The target is an antirepressor protein ant N-terminal domain-containing protein from Bacteroidales.

Target sequence: METKTIVRVNNVDIIATSDEQMIAIRPICEALGISVERQRKKIQEDEDLNSVAALRASTGADGKKYEMLCLPVRYIFGWLFTINPANVKPEAQEAVRVYRRSCYDALYQHFFGTQKRQLEQNRAEIALLEELADLNQQQQQLKQTIADKRKKLEQLRNERLKNEPQLFD

Starting minibinder: MTEEEFEKLSKLERLPMKFGLRIIIAAYAKAQGKKLSKEEMREAVREMARLAFGPINYDELIEEVMKDYQ

All structures and binding outcomes here are computed predictions of the interface, and none has been tested by experiment.

## Trial 1: P16L and M48F

The starting design is the first baseline. Its Pro16, in helix 2, rests against target Ser102, Cys103 and Ala106, while its Met48, in helix 3, touches target Ile14 and Ile23. The binder with P16L and M48F is predicted to underperform the baseline by a wide margin. No reliable bound arrangement emerges. Either bulkier side chain may crowd its site, and neither is kept.

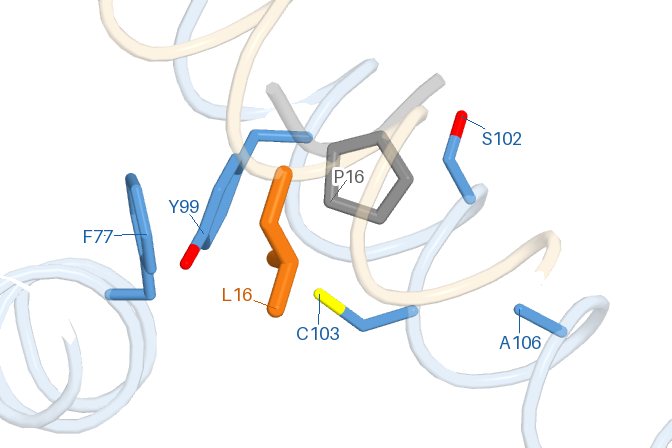
P16L beside target Ser102, Cys103 and Ala106, with the old side chain gray, the new one orange and target residues blue. These views use one predicted model apiece and draw its polar contacts as dashes; the text counts only contacts that most of the models share.

## Trial 2: F19L and Y28F

In helix 2, binder Phe19 touches target Val98, Tyr99 and Ser102. Binder Tyr28 contacts target Ile23, Pro27 and Ile28 and hydrogen-bonds to the backbone of target Ala24. Introducing F19L and Y28F decreases predicted affinity, so the baseline stands. Leu19 loses target Ser102, while Phe28 adds target Ile14 and Ile15 but lacks the hydroxyl for the hydrogen bond. Either loss could outweigh the added packing.

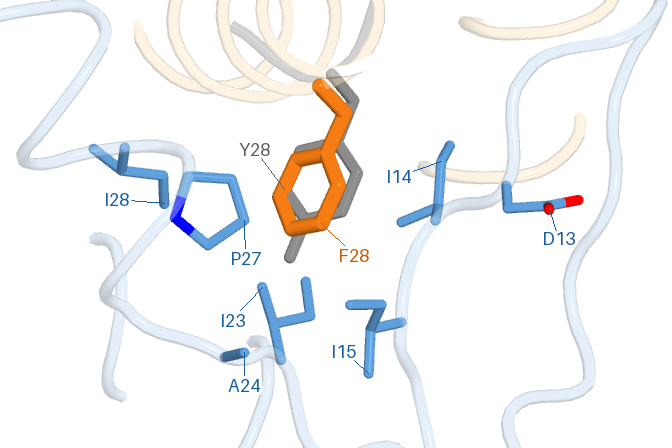
Y28F among target Ile14, Ile15, Ile23, Ala24, Pro27 and Ile28.

## Trial 3: Y28I and A31Q

Y28I removes the same hydrogen-bonding ring, and A31Q lengthens a helix 2 residue that only grazes target Pro27. The pair seems inconsequential for predicted binding and is not adopted. Binder Ile28 touches only target Ile14, but Gln31 reaches target Ile14 and Pro27 and hydrogen-bonds to the backbone of target Thr59. These gains may offset the missing ring.

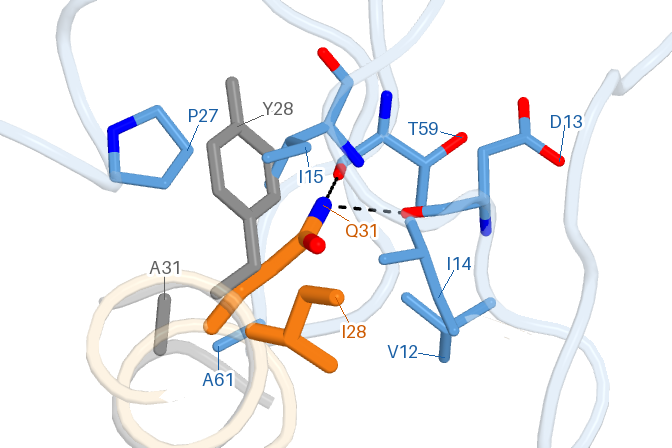
A31Q and Y28I near target Ile14, Pro27 and Thr59, with the old binder laid onto the new pose.

## Trial 4: K8E and F53K

Binder Lys8, in helix 1, scarcely reaches target Arg117, while Phe53, in helix 3, lies against target Phe77. Compared with the baseline, the computed outcome of K8E with F53K is negative for binding. Glu8 touches target Leu119 and forms a salt bridge with target Arg123, but Phe77 loses both binder residue 53 and binder Ile24. The new ion pair probably cannot repay that hydrophobic packing, and both mutations are dropped.

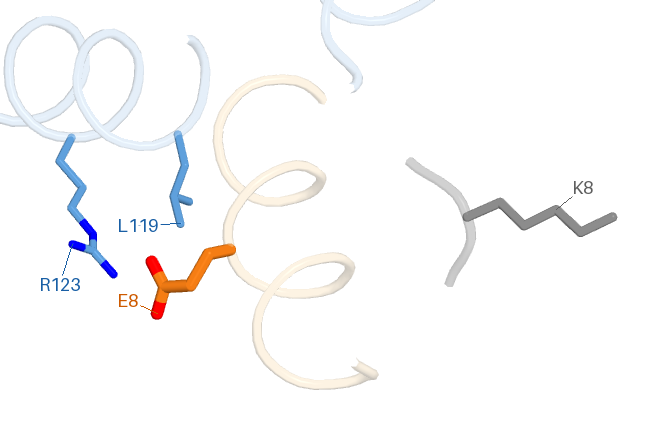
K8E near target Leu119 and Arg123, with the old binder laid onto the new pose.

## Trial 5: L12G and E47D

Binder Leu12, early in helix 2, touches target Asp105, whereas Glu47, in helix 3, has no lasting partner. In the L12G and E47D variant, the modelled interaction is greatly weakened, with no dependable placement on the target. Glycine removes a side chain and tends to loosen helices, making it the likelier cause, although aspartate also suits helices less than glutamate. The baseline stays.

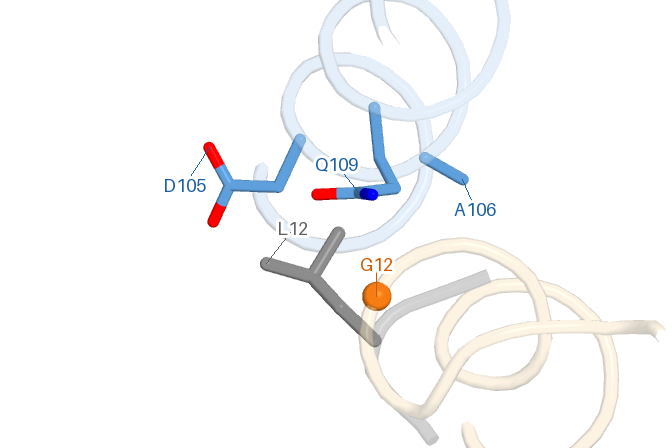
L12G near target Asp105, Ala106 and Gln109, with the variant laid onto the earlier pose.

## Trial 6: P16A and L51K

P16A trims the proline that faces target Ser102, Cys103 and Ala106, and L51K replaces a helix 3 leucine touching target Gln21. Their effect on predicted binding is strongly negative, and they are discarded. The complex cannot be modelled with confidence. Since a larger and a smaller replacement both accompany this result, the shape of Pro16 may matter, though neither is tested alone.

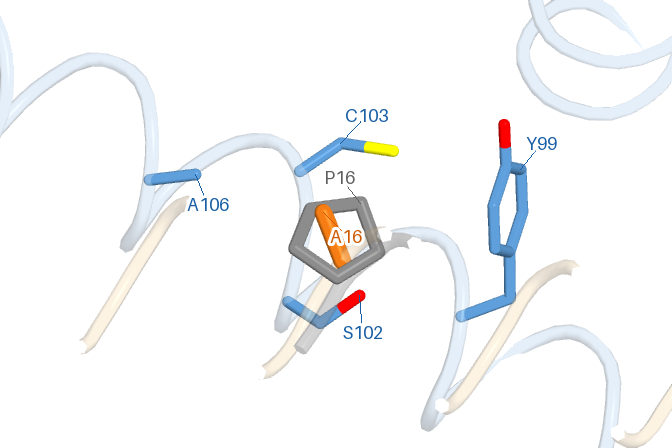
P16A near target Ser102, Cys103 and Ala106, with the variant laid onto the earlier pose.

## Trial 7: L12V and M48L

Binder Leu12 meets target Asp105, and binder Met48 meets target Ile14 and Ile23. The binder with L12V and M48L is predicted to outbind the baseline and replaces it. Val12 keeps Asp105 and adds target Gln109, Leu48 keeps Ile14, and binder Gln32 gains target Asp13. These modest hydrophobic swaps may let the helices settle more closely, but their contributions cannot be separated.

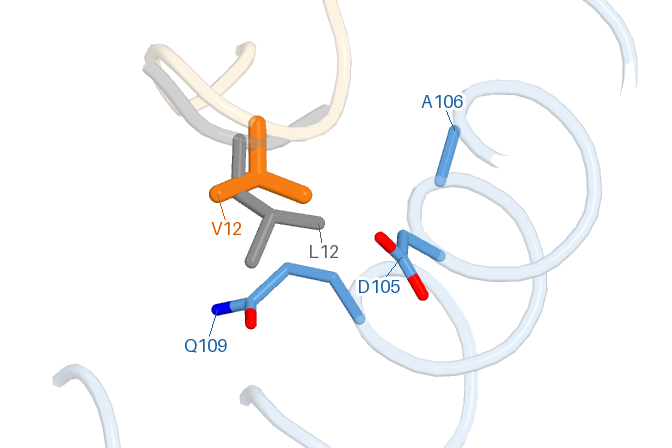
L12V beside target Asp105, Ala106 and Gln109.

## Trial 8: L15A and F19W

Along helix 2, Leu15 only brushes target Ser102, while Phe19 covers target Val98, Tyr99 and Ser102. Introducing L15A and F19W increases predicted affinity, and both enter the baseline. Ala15 remains marginal, and Trp19 contacts Val98 and Tyr99. No new partner explains the gain, though the broader indole ring may cover these two more fully.

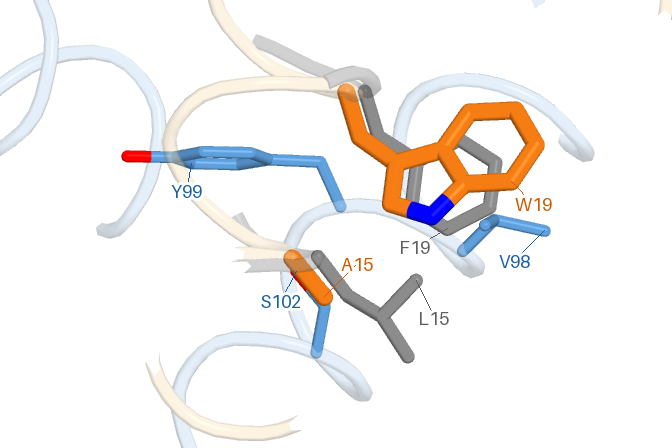
F19W and L15A beside target Val98, Tyr99 and Ser102.

## Trial 9: A15L and I56V

A15L restores leucine where alanine skims target Ser102, and I56V shortens a binder loop residue with no stable target contact. The pair appears to make little difference to predicted binding and is not kept. Neither residue gains a partner. This tolerance at position 15 suggests that Trp19 supplies the preceding improvement.

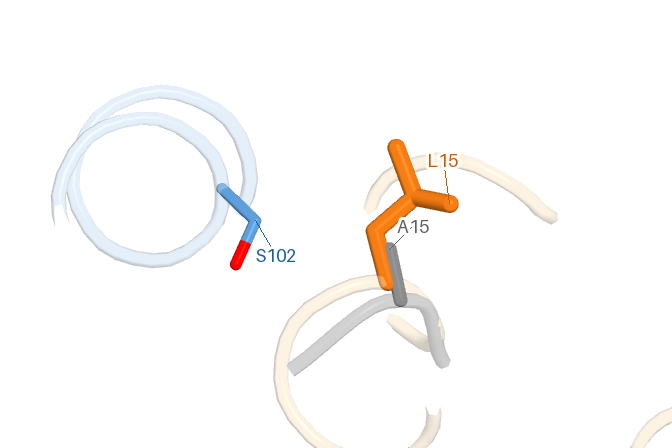
A15L beside target Ser102.

## Trial 10: L48R and L51E

In helix 3, Leu48 now touches target Ile14 and Val73, and Leu51 touches target Gln21. Against the baseline, the computed outcome of L48R with L51E is strongly negative for binding, and the pair is rejected. Glu51 retains Gln21, but Arg48 loses Ile14 and hardly reaches Val73. A likely cost is placing charge against a hydrophobic patch.

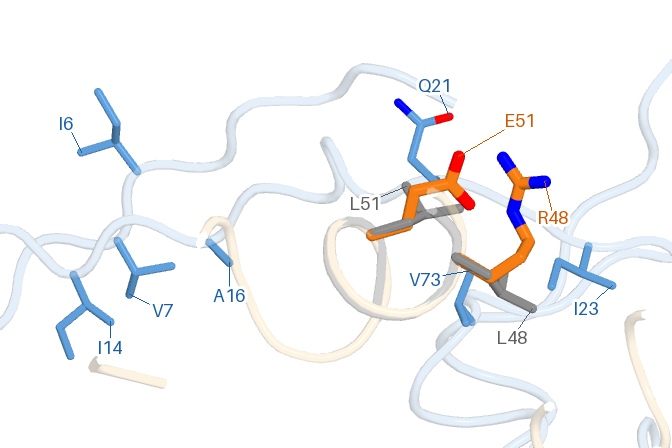
L48R and L51E near target Ile14, Gln21 and Val73.

## Trial 11: K34W and L51H

Binder loop residue Lys34 touches target Asn11 and hydrogen-bonds to its backbone, while binder Leu51 rests on target Gln21. In the K34W and L51H variant, the predicted interaction is weakened, so the baseline holds. Trp34 shifts to target Val12, and His51 adds target Ile6 and a hydrogen bond to Gln21. These may not compensate for losing the backbone bond and the contact between binder Glu40 and target Asn10.

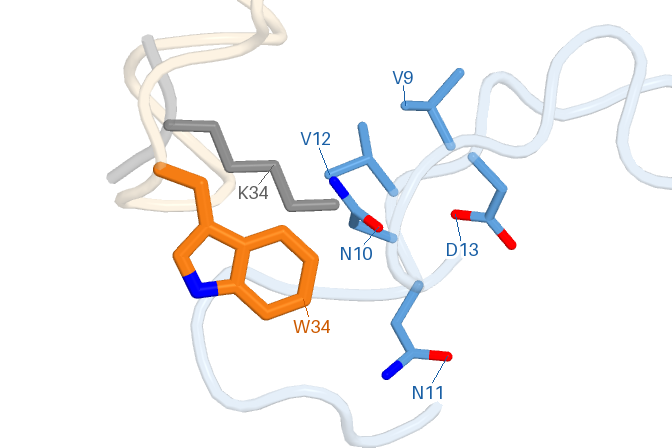
K34W beside target Asn10, Asn11 and Val12.

## Trial 12: A26G and E47Q

Binder Ala26, in helix 2, has no persistent target contact, while Glu47, in helix 3, now touches target Val9. The effect of A26G with E47Q on predicted binding is positive, and both are carried forward. Gly26 still has no partner, but Gln47 lies against target Val7 and hydrogen-bonds to the backbone of target Arg8. Binder Ile24 and Gln32 also gain target Leu80 and Ile14, respectively. The amide, which can both donate and accept hydrogen bonds, plausibly suits this strand, although Gly26 may contribute indirectly.

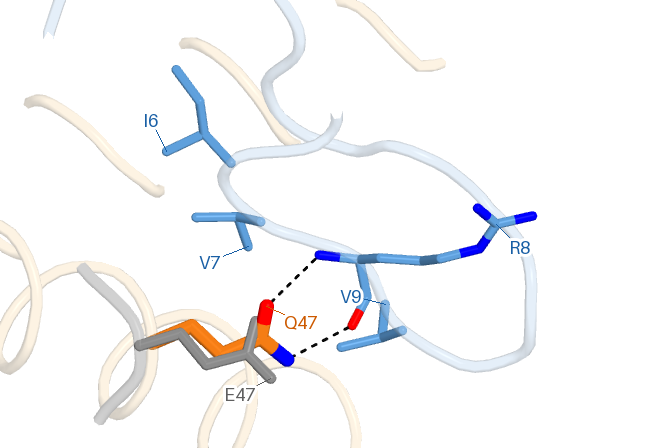
E47Q beside target Val7, Arg8 and Val9.

## Trial 13: S10L and E43I

Binder Ser10, in the loop before helix 2, grazes target Gln109, and Glu43, in helix 3, contacts target Val9. The binder with S10L and E43I is predicted to fall far short of the baseline and is set aside. Ile43 keeps Val9, Leu10 finds no steady partner, and binder Gln47 loses its backbone hydrogen bond. The mutated residues' own contacts explain little; perhaps serine helps cap the start of helix 2.

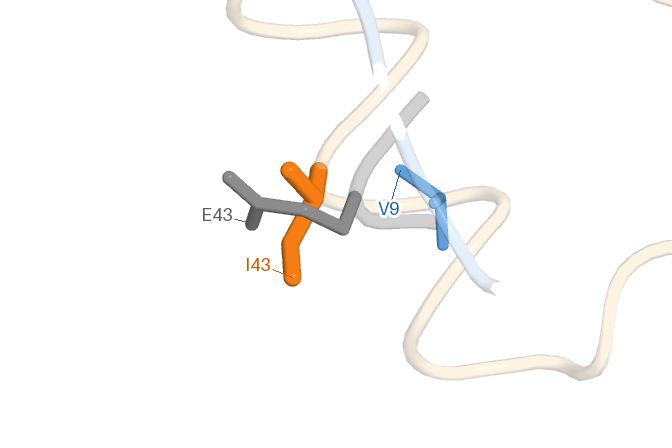
E43I beside target Val9.

## Trial 14: V12N and K30E

In helix 2, Val12 touches target Asp105 and Gln109, while Lys30 sits near the like charge of target Lys89. Introducing V12N and K30E sharply decreases predicted affinity, and neither is retained. Glu30 forms a salt bridge with Lys89 and touches target Ala31, yet Asn12 loses Asp105, and binder Ile24 loses target Phe77 and Leu80. As in trial 4, an added ion pair seems unable to make up for lost packing.

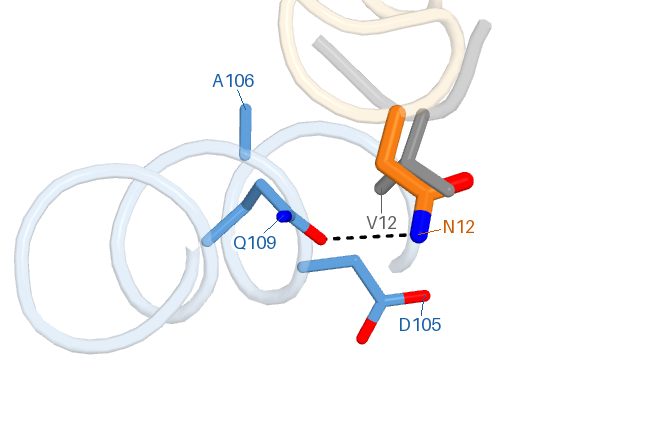
V12N beside target Asp105, Ala106 and Gln109.

## Trial 15: L21V and A52M

Binder Leu21, in helix 2, presses on target Phe77, while Ala52, in helix 3, lightly touches target Val73 and Phe77. Placed in the baseline, L21V and A52M seem highly unfavorable to predicted binding and are dropped. Met52 engages both its neighbors, but Val21 scarcely reaches Phe77. Binder Ile24 loses Phe77, and binder Ile23 loses target Leu80. Shortening one side chain while enlarging another probably disturbs their shared hydrophobic cluster.

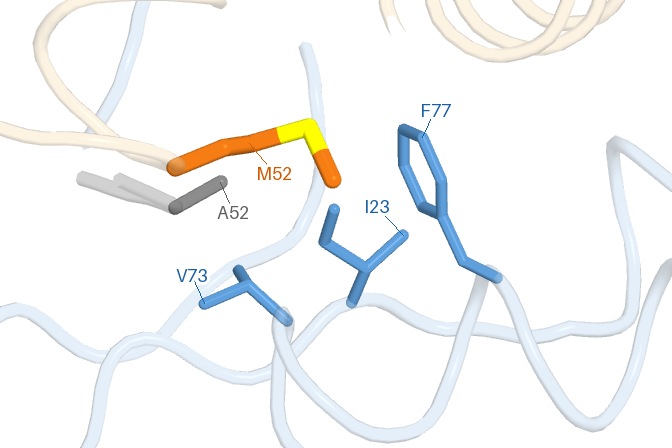
A52M near target Ile23, Val73 and Phe77.

## Trial 16: A15L and Y28A

Binder Ala15 skims target Ser102. Binder Tyr28 now spans target Ile14, Ile15, Ile23, Pro27 and Ile28, with its hydrogen bond to target Ala24 intact. The computed outcome of A15L with Y28A is strongly negative for binding, leaving the baseline in place. Leu15 stays peripheral, and Ala28 retains only Ile14. Because A15L is tolerated in trial 9, the probable cause is removing the tyrosine, this time without Gln31 to compensate.

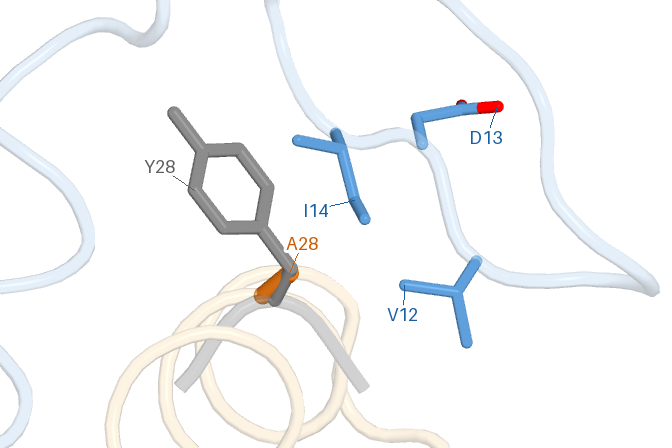
Y28A near target Val12, Asp13 and Ile14, with the old binder laid onto the new pose.

## Trial 17: I24L and Q47F

Binder Ile24, in helix 2, nestles among target Ile28, Ile76, Phe77 and Leu80, while binder Gln47 engages target Val7 and the Arg8 backbone. In the I24L and Q47F variant, the modelled interaction is much weaker, and the baseline is kept. Leu24 loses Leu80, Phe47 has no stable contact, and binder Leu21 separates from Phe77. Altered branching at position 24 and the missing amide at 47 could each contribute.

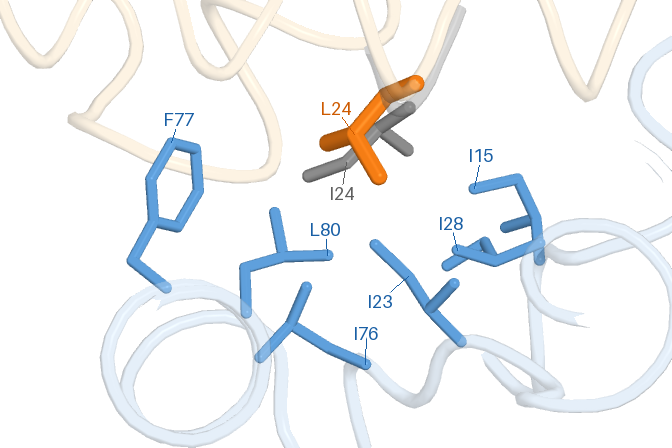
I24L among target Ile28, Ile76, Phe77 and Leu80.

## Trial 18: I24L and A27E

Here I24L is paired with A27E, one turn along helix 2, where alanine shares target Ile28 with binder Ile24. The effect on predicted binding is strongly negative, and the pair is rejected. No trustworthy complex emerges. Glutamate may be too large and polar for this close hydrophobic contact, but I24L, present in two poor variants, also remains suspect.

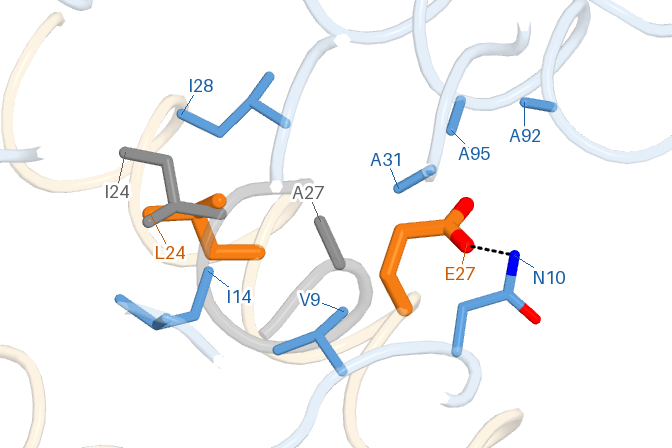
I24L and A27E near target Ile14, Ile28, Ala31 and Ala95.

## The resulting design

The best design comes from trial 12. It carries L12V, L15A, F19W, A26G, E47Q and M48L, has a confidently modelled interface, and is predicted to bind far better than the starting design.

Final sequence: MTEEEFEKLSKVERAPMKWGLRIIIGAYAKAQGKKLSKEEMREAVRQLARLAFGPINYDELIEEVMKDYQ

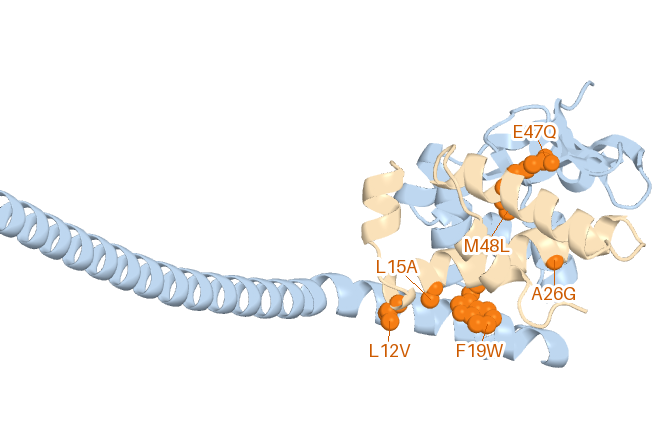
The final complex, with the target pale blue, the binder pale orange and side chains that differ from the start as orange spheres.

## What this target wants

The predictions favor a closely fitted, largely hydrophobic face on binder helix 2, although paired mutations make single-position preferences tentative. Val12, Pro16 and a large aromatic at 19 follow the target surface from Val98 to Gln109. Binder Leu21, Ile23 and Ile24 cover the patch around target Phe77 and Leu80, while the small binder Ala27 sits against target Ile28. Binder Tyr28 supplies both broad packing and a backbone hydrogen bond.

On helix 3, the predictions favor glutamine at 47 to engage the target strand, leucines at 48 and 51, and phenylalanine at 53 against target Phe77. Binder positions 15 and 56 tolerate the hydrophobic swaps tried. The predictions disfavor replacing Pro16, putting glycine or asparagine at 12, stripping the ring from 28 without compensation, and adding charge at 27, 48, 51 or 53. They also disfavor reshaping positions 21, 24 and 52, or gaining a salt bridge at the expense of packing around target Phe77.